Client: The target is an acetyltransferase: MSEADKMCAGQYYNPDDKELVKMRVAARLLSEKFNRTSALKLKKRTRILKSLLGKCGKNIYIEPTFNCDYGSNIYIGKNFFANFGLIILDAAEVRIGDNCFIAPQVGIYTATHPIDEQERIQRICYAKPIYIGDSCWIGGHVTINPGVTLGNNVVVASGAVVTKSFGDNVIIAGNPAKIIRHIEPANSVSPAK

The starting nanobody is: QVQLVESGGGSVQAGGSLRLSCAASGNLSNIIVAGWFRQAPGKEREGVAALYTFDGSPYYADSVKGRFTVSLDNAKNTVYLQMNSLKPEDTALYYCAASESPALYRHLDPEKVNYWGQGTQVTVSA

This is the structural model for those sequences.
Amino acid sequence: MSEADKMCAGQYYNPDDKELVKMRVAARLLSEKFNRTSALKLKKRTRILKSLLGKCGKNIYIEPTFNCDYGSNIYIGKNFFANFGLIILDAAEVRIGDNCFIAPQVGIYTATHPIDEQERIQRICYAKPIYIGDSCWIGGHVTINPGVTLGNNVVVASGAVVTKSFGDNVIIAGNPAKIIRHIEPANSVSPAK
Amino acid sequence: QVQLVESGGGSVQAGGSLRLSCAASGNLSNIIVAGWFRQAPGKEREGVAALYTFDGSPYYADSVKGRFTVSLDNAKNTVYLQMNSLKPEDTALYYCAASESPALYRHLDPEKVNYWGQGTQVTVSA
Repeated sequence: MSEADKMCAGQYYNPDDKELVKMRVAARLLSEKFNRTSALKLKKRTRILKSLLGKCGKNIYIEPTFNCDYGSNIYIGKNFFANFGLIILDAAEVRIGDNCFIAPQVGIYTATHPIDEQERIQRICYAKPIYIGDSCWIGGHVTINPGVTLGNNVVVASGAVVTKSFGDNVIIAGNPAKIIRHIEPANSVSPAK
Repeated sequence: QVQLVESGGGSVQAGGSLRLSCAASGNLSNIIVAGWFRQAPGKEREGVAALYTFDGSPYYADSVKGRFTVSLDNAKNTVYLQMNSLKPEDTALYYCAASESPALYRHLDPEKVNYWGQGTQVTVSA
């Protein structure tokens, strides 16, 4: 298996593999162009994002700076808004639903290293996908850790560190993040849930 | 705004070689991946090889790895496909492709292609 295949399979991989390095360079060329594109050139900003991201819906807007590892593993729904300083480390898949708002300086990190010292000093990485449902509001300076799934209509308070998954219709806060409130009772749940 | 023109197709016996060329013109400033796709009769268009335009780093489909070489001549804005050890299964209409998306490189997904050439026929007889 190539290192790119190992990465996509969630196995230990070497990020210094030549193919992986070139894939990140290719993405960086686009993110650099995006980040230096004038605020008056909104169509150009959108065109670059559509080329960089794996998939995106209509009416997306991302403020510079935006940085990612690959771009091609990022899938975003419609009506997405992200403020300044969004970072997505997409060694594994990142999927974000419709109508999501991301406040400034949010980090979404699929990639990590082993805690074991010997494995870590050999530059071993692995990655776990992150899924964020529809209608989520992610507060400023939030970190979302590898393998987290958030449901629909989740509010993440500013400064939170999200280390585990949460279902629909909650407000989560703190480090580690925990439920501080349920969004009730005007919040309908889909009949299929 | 980008035009791609293939040449070099033809007929050859199995074990033979051909070299395809794709001359690119127009505004190439946003093109980050170039490569080749093929379509055999009754089959879907499939990726063959691609390269990053910034350094020529190649990627190959498993079916052609070791037999085909993709390359770029920046001075001529021309992408080549050297096809060696040709098999009857390589018979297809070959298309040049160019993309503004880095995702084309490894995934060889035709939906990521922004510009197509007209195609050039390659026929490999047993």

Consultant: All structures and outcomes here are computed predictions, with no experimental confirmation.

Client: Numbering sequentially along each chain, would you expect E to Q at position 100 to help this binder engage the target?

Consultant: No, it should hinder engagement severely. E100, in the binder's CDR3 loop, forms a salt bridge with target R47. Glutamine is similar in size but uncharged. The variant has no reliable pose, so whether the lost charge explains the drop is unclear.

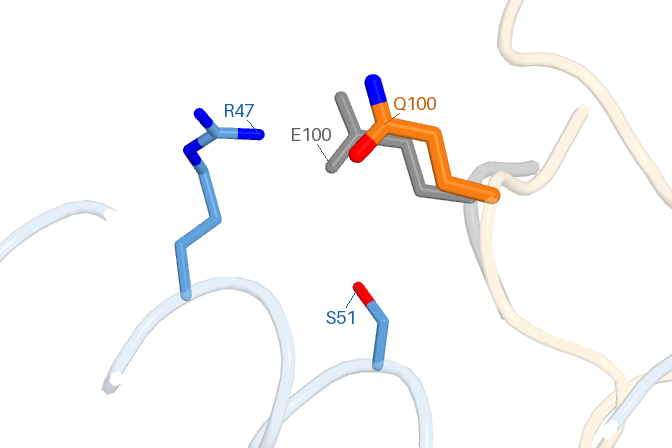
E to Q at position 100 beside target R47 and S51, with the old side chain gray, the new one orange and target residues blue. Dashes in these pictures mark polar contacts in a single prediction; the description keeps to bonds found in a majority of the models.

Client: Should I expect D to E at position 55, with S to W at position 101, to boost binding?

Consultant: No, expect a steep decline. Binder D55 pairs with target K22, while S101 sits against target S51 and hydrogen-bonds to its backbone. The variant cannot be placed confidently. Tryptophan may be too bulky here, but either edit could be responsible.

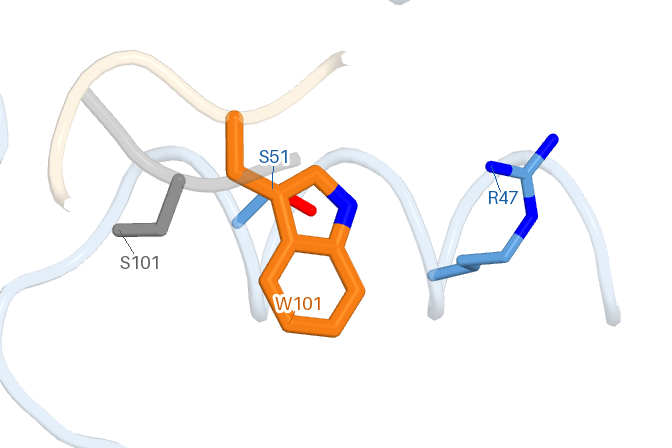
S to W at position 101, with target R47 and S51.

Client: I need a binder at least as good as the parent, the best design so far. Does F to T at position 54, with P to S at position 102, clear that bar?

Consultant: No, it is predicted to fall far short. Binder F54 covers V25, A26 and L29 on a target helix, and P102 meets that helix's A26 and L30. Small polar replacements probably suit this nonpolar patch poorly, and no dependable pose emerges.

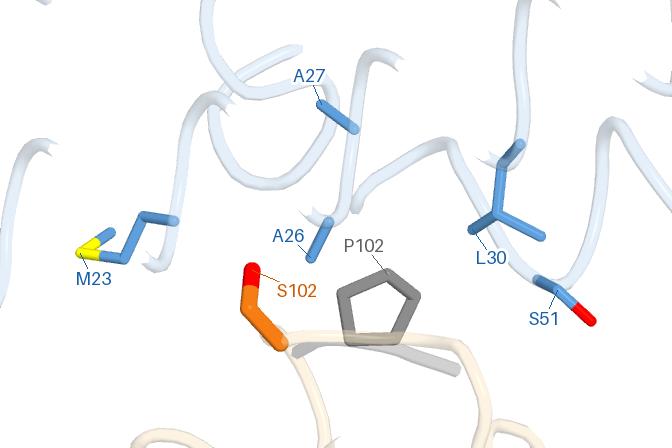
P to S at position 102, with target M23, A26, A27, L30 and S51.

Client: Would R to Y at position 106, with Y to M at position 115, help engagement?

Consultant: No, it should hinder it. Binder R106 forms salt bridges with target D5 and E19. Tyrosine keeps the same neighbors and hydrogen-bonds to D5, but lacks the charge, which may explain the decline. Binder position 115 also loses a faint contact with target R47.

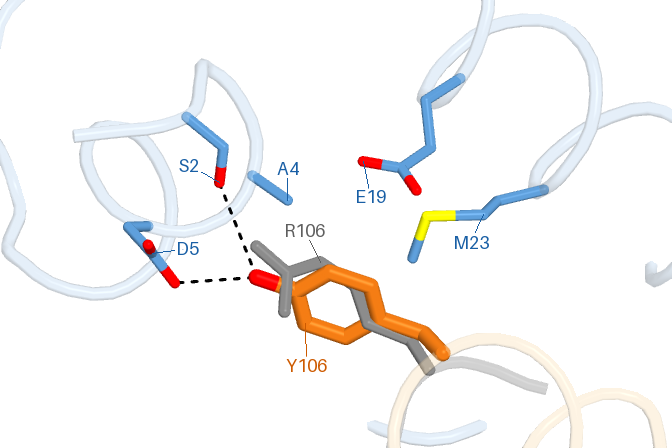
R to Y at position 106, with target S2, A4, D5, E19 and M23.

Client: Should I expect a boost from Y to F at position 52 and P to I at position 102?

Consultant: Yes, a boost is predicted, and this becomes the parent. Binder F52 keeps target K22 and A26 and adds M23. Binder I102 keeps target L30, trades A26 for A27 and L52, and makes a backbone hydrogen bond with target S51. Unlike proline, isoleucine has a backbone NH, which may permit that bond. The binder's CDR1 loop loses some contacts, and neither edit can be credited alone.

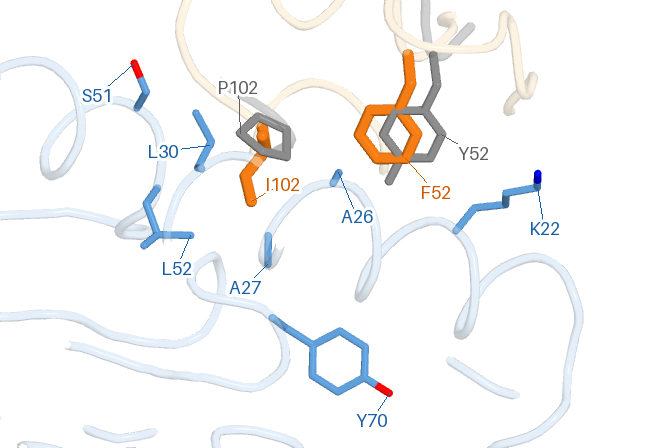
P to I at position 102 and Y to F at position 52, with target K22, A26, A27, L30, S51 and L52.

Client: Does I to G at position 32, with E to A at position 100, at least equal this parent?

Consultant: Yes, it is predicted to match it, so the parent stays. Binder position 32 loses target L30, and position 100 loses its salt bridge to target R47, while binder H107 gains target S72. That bridge appears dispensable in this setting.

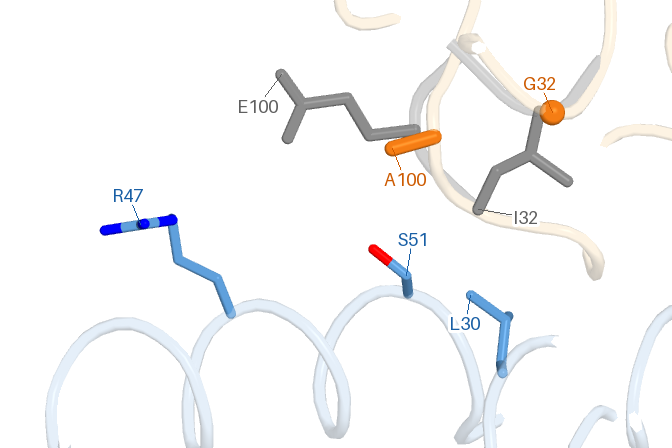
E to A at position 100 and I to G at position 32, with target L30, R47 and S51.

Client: Would you expect D to R at position 55, with E to D at position 100, to help?

Consultant: No, it should hinder engagement greatly, leaving no trustworthy pose. Arginine puts a positive charge where binder D55 pairs with target K22, inviting repulsion. Aspartate shortens the reach toward target R47. This trial cannot separate the two effects.

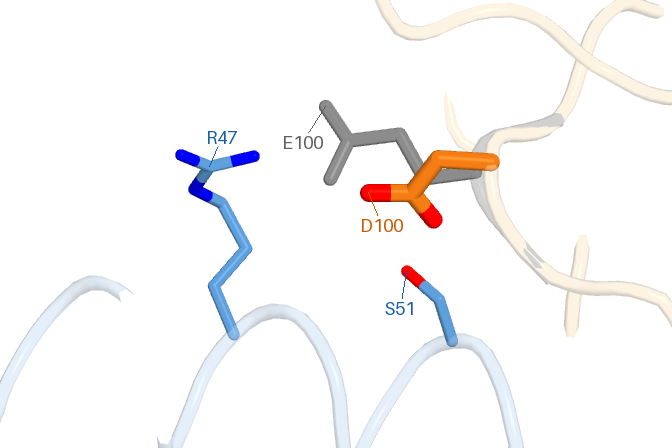
E to D at position 100, with target R47 and S51.

Client: Should I expect F to L at position 52 to boost binding?

Consultant: No, expect a decline. Leucine still touches target K22 and A26 but misses M23. Binder D55 also loses its salt bridge to K22, although binder S57 gains a hydrogen bond there. The larger, flat ring probably fills this space better.

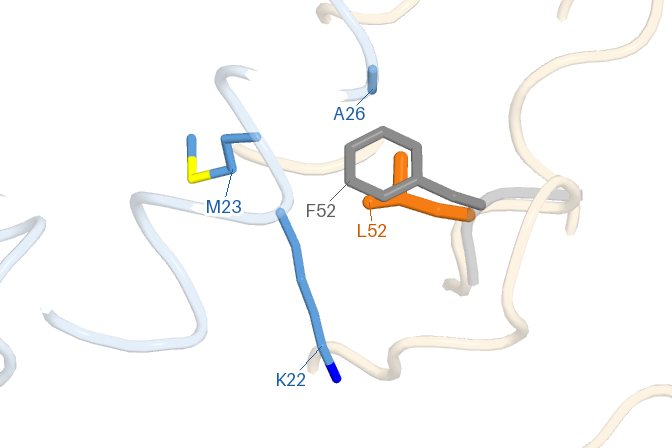
F to L at position 52, with target K22, M23 and A26.

Client: Does F to Y at position 54, with A to S at position 103, clear the parent's bar?

Consultant: Yes, it is predicted to surpass it, and both edits carry forward. Binder Y54 keeps the ring's contacts with target V25, A26 and L29 and adds a hydrogen bond to the backbone of K22, though binder F52 slips off that lysine. Binder S103 rests against target S72, which alanine only grazes. Either gain could account for the improvement.

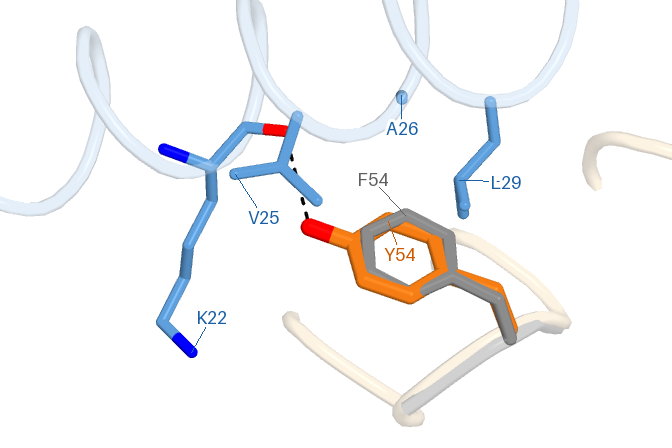
F to Y at position 54, with target K22, V25, A26 and L29.

Client: Would Y to D at position 54, with I to F at position 102, help the binder engage?

Consultant: No, engagement should suffer badly, and the variant has no convincing pose. Aspartate swaps a ring for a charge beside nonpolar target V25, A26 and L29. Phenylalanine may also crowd the space that binder I102 fills among target A26, A27, L30 and L52.

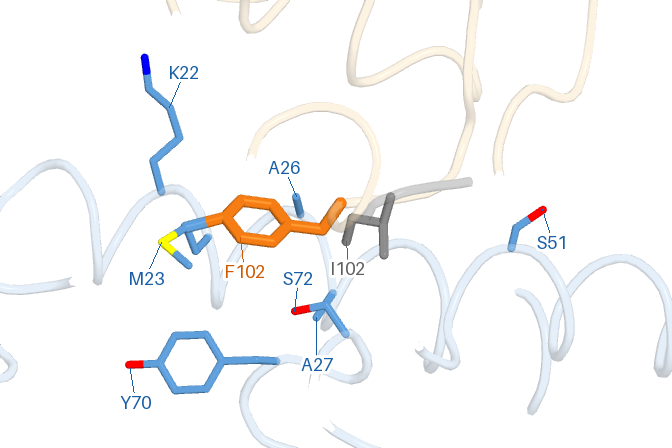
I to F at position 102, with target M23, A26, A27, S51 and Y70.

Client: Is a boost likely from D to N at position 55 and S to L at position 103?

Consultant: No, expect a large decline. Neutral asparagine gives up the salt bridge and hardly reaches target K22. Leucine keeps target S72 and adds G54, but binder K112 loses its hydrogen bond to that glycine's backbone. The lost polar contacts plausibly outweigh the gains, including a hydrogen bond from binder N30 to target K33.

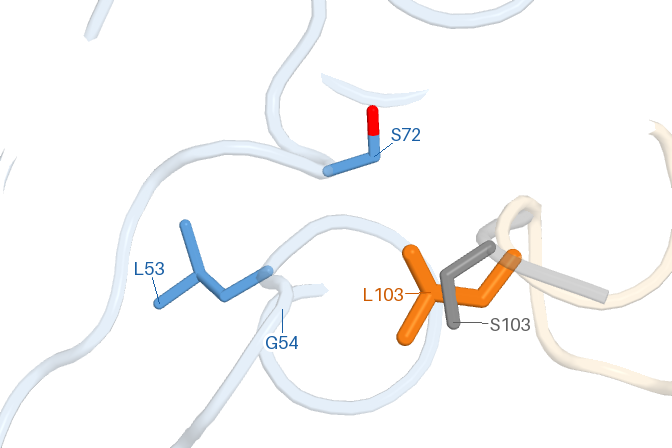
S to L at position 103, with target L53, G54 and S72.

Client: Is the variant with I to W at position 32 and E to T at position 100 at least as good as the parent?

Consultant: Yes, it is predicted to match the parent, which stays. Tryptophan lies against target L29 and L30, where isoleucine only brushes L30. Threonine keeps the backbone hydrogen bond to target S51 but loses the bridge to R47. The effects may cancel, or both may be small.

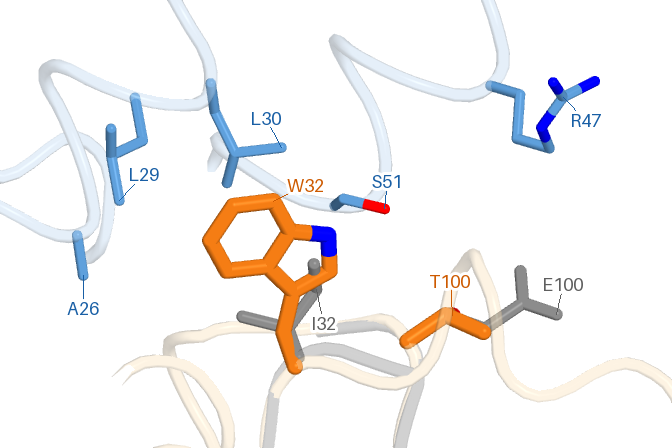
I to W at position 32 and E to T at position 100, with target L29, L30, R47 and S51.

Client: Would you expect A to V at position 34, with I to V at position 102, to help?

Consultant: No, it should hinder engagement. Binder position 34 has no consistent target contact either way. At 102, the shorter valine keeps target L30, L52 and the backbone bond with S51, but loses A26 and A27, the likelier cause of the decline.

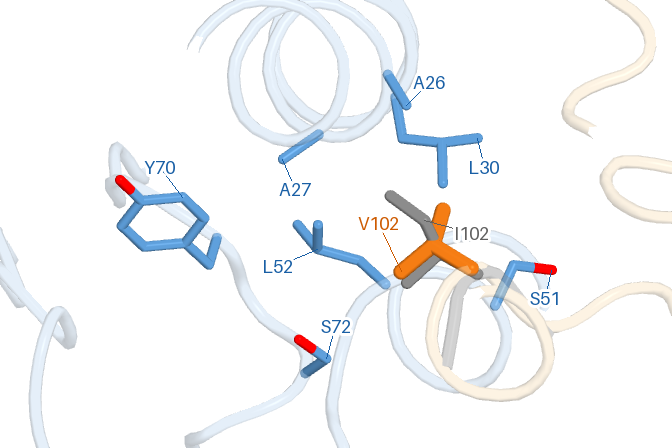
I to V at position 102, with target A26, A27, L30, S51 and L52.

Client: Should I expect S to F at position 57 to boost binding?

Consultant: Yes, a boost is predicted, and this edit joins the parent. Serine touches and hydrogen-bonds to target K22, whereas phenylalanine spreads across K18, E19 and K22. Charged side chains have nonpolar stems, which probably give the ring a useful surface. Binder Y105 also gains packing and a hydrogen bond with target E19.

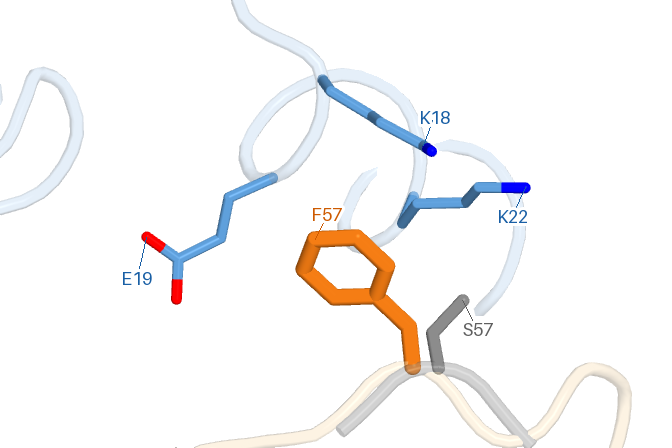
S to F at position 57, with target K18, E19 and K22.

Client: Does Y to F at position 54, with Y to H at position 105, clear the new bar?

Consultant: No, it is predicted to fall short. Binder F54 keeps its packing but lacks the hydroxyl to bond with the backbone of target K22. Binder H105 loses tyrosine's hold on target E19 and M23, and contacts with target R47 and S72 lapse elsewhere. Both edits may contribute.

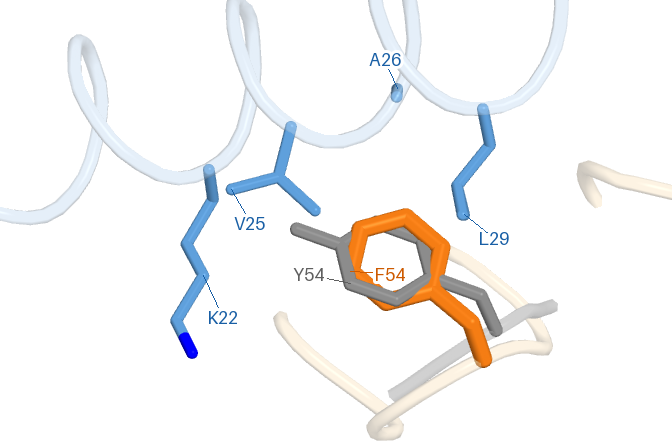
Y to F at position 54, with target K22, V25, A26 and L29.

Client: Would N to G at position 30, with F to N at position 52, help engagement?

Consultant: No, it should hinder it sharply. In the parent, N30 leans on target R47, and F52 covers target K22, M23 and A26. The variant cannot be placed reliably. Losing the ring is a plausible cause, given the leucine trial, but glycine may also loosen CDR1.

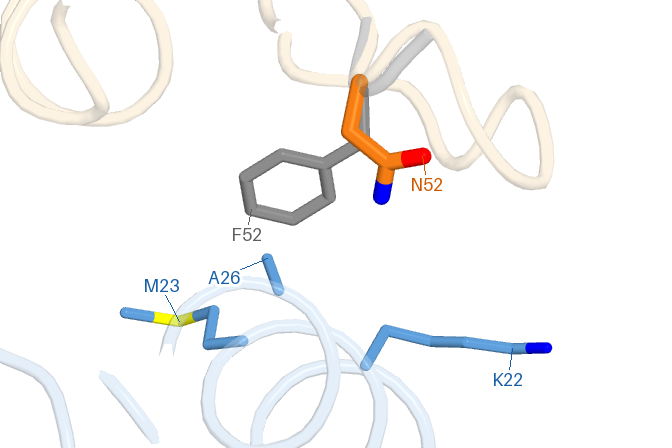
F to N at position 52, laid onto the parent's pose, with target K22, M23 and A26.

Client: Which design is best overall?

Consultant: The one combining Y to F at position 52, F to Y at position 54, S to F at position 57, P to I at position 102 and A to S at position 103. It is predicted to be far better than the start, with a confidently modelled interface. Its sequence is: QVQLVESGGGSVQAGGSLRLSCAASGNLSNIIVAGWFRQAPGKEREGVAALFTYDGFPYYADSVKGRFTVSLDNAKNTVYLQMNSLKPEDTALYYCAASESISLYRHLDPEKVNYWGQGTQVTVSA

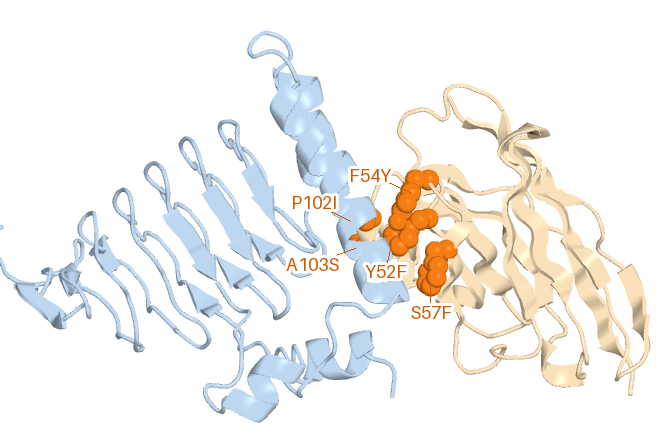
The final complex, with the target pale blue, the binder pale orange and side chains that differ from the start as orange spheres.

Client: What does this target want from a binder?

Consultant: The predictions favor close packing along the target's helical stretch from K18 to L30. In the binder's CDR2, that means aromatic F52 and F57, Y54 with its backbone hydrogen bond, and acidic D55 facing target K22. In CDR3, they favor I102 filling a nonpolar space, small S101 and S103, Y105 beside target E19, and positive R106 facing target D5. Only the preferences for F52 over leucine and F57 over serine rest on single edits; the others are inferred from pairs.

Binder positions 32 and 100 tolerate some paired changes, although variants with Q or D at 100 fare very poorly. The predictions argue against small polar residues at 52 and 54, removing the charge at 55 or 106, adding bulk at 101 or 103, and going smaller or larger than isoleucine at 102.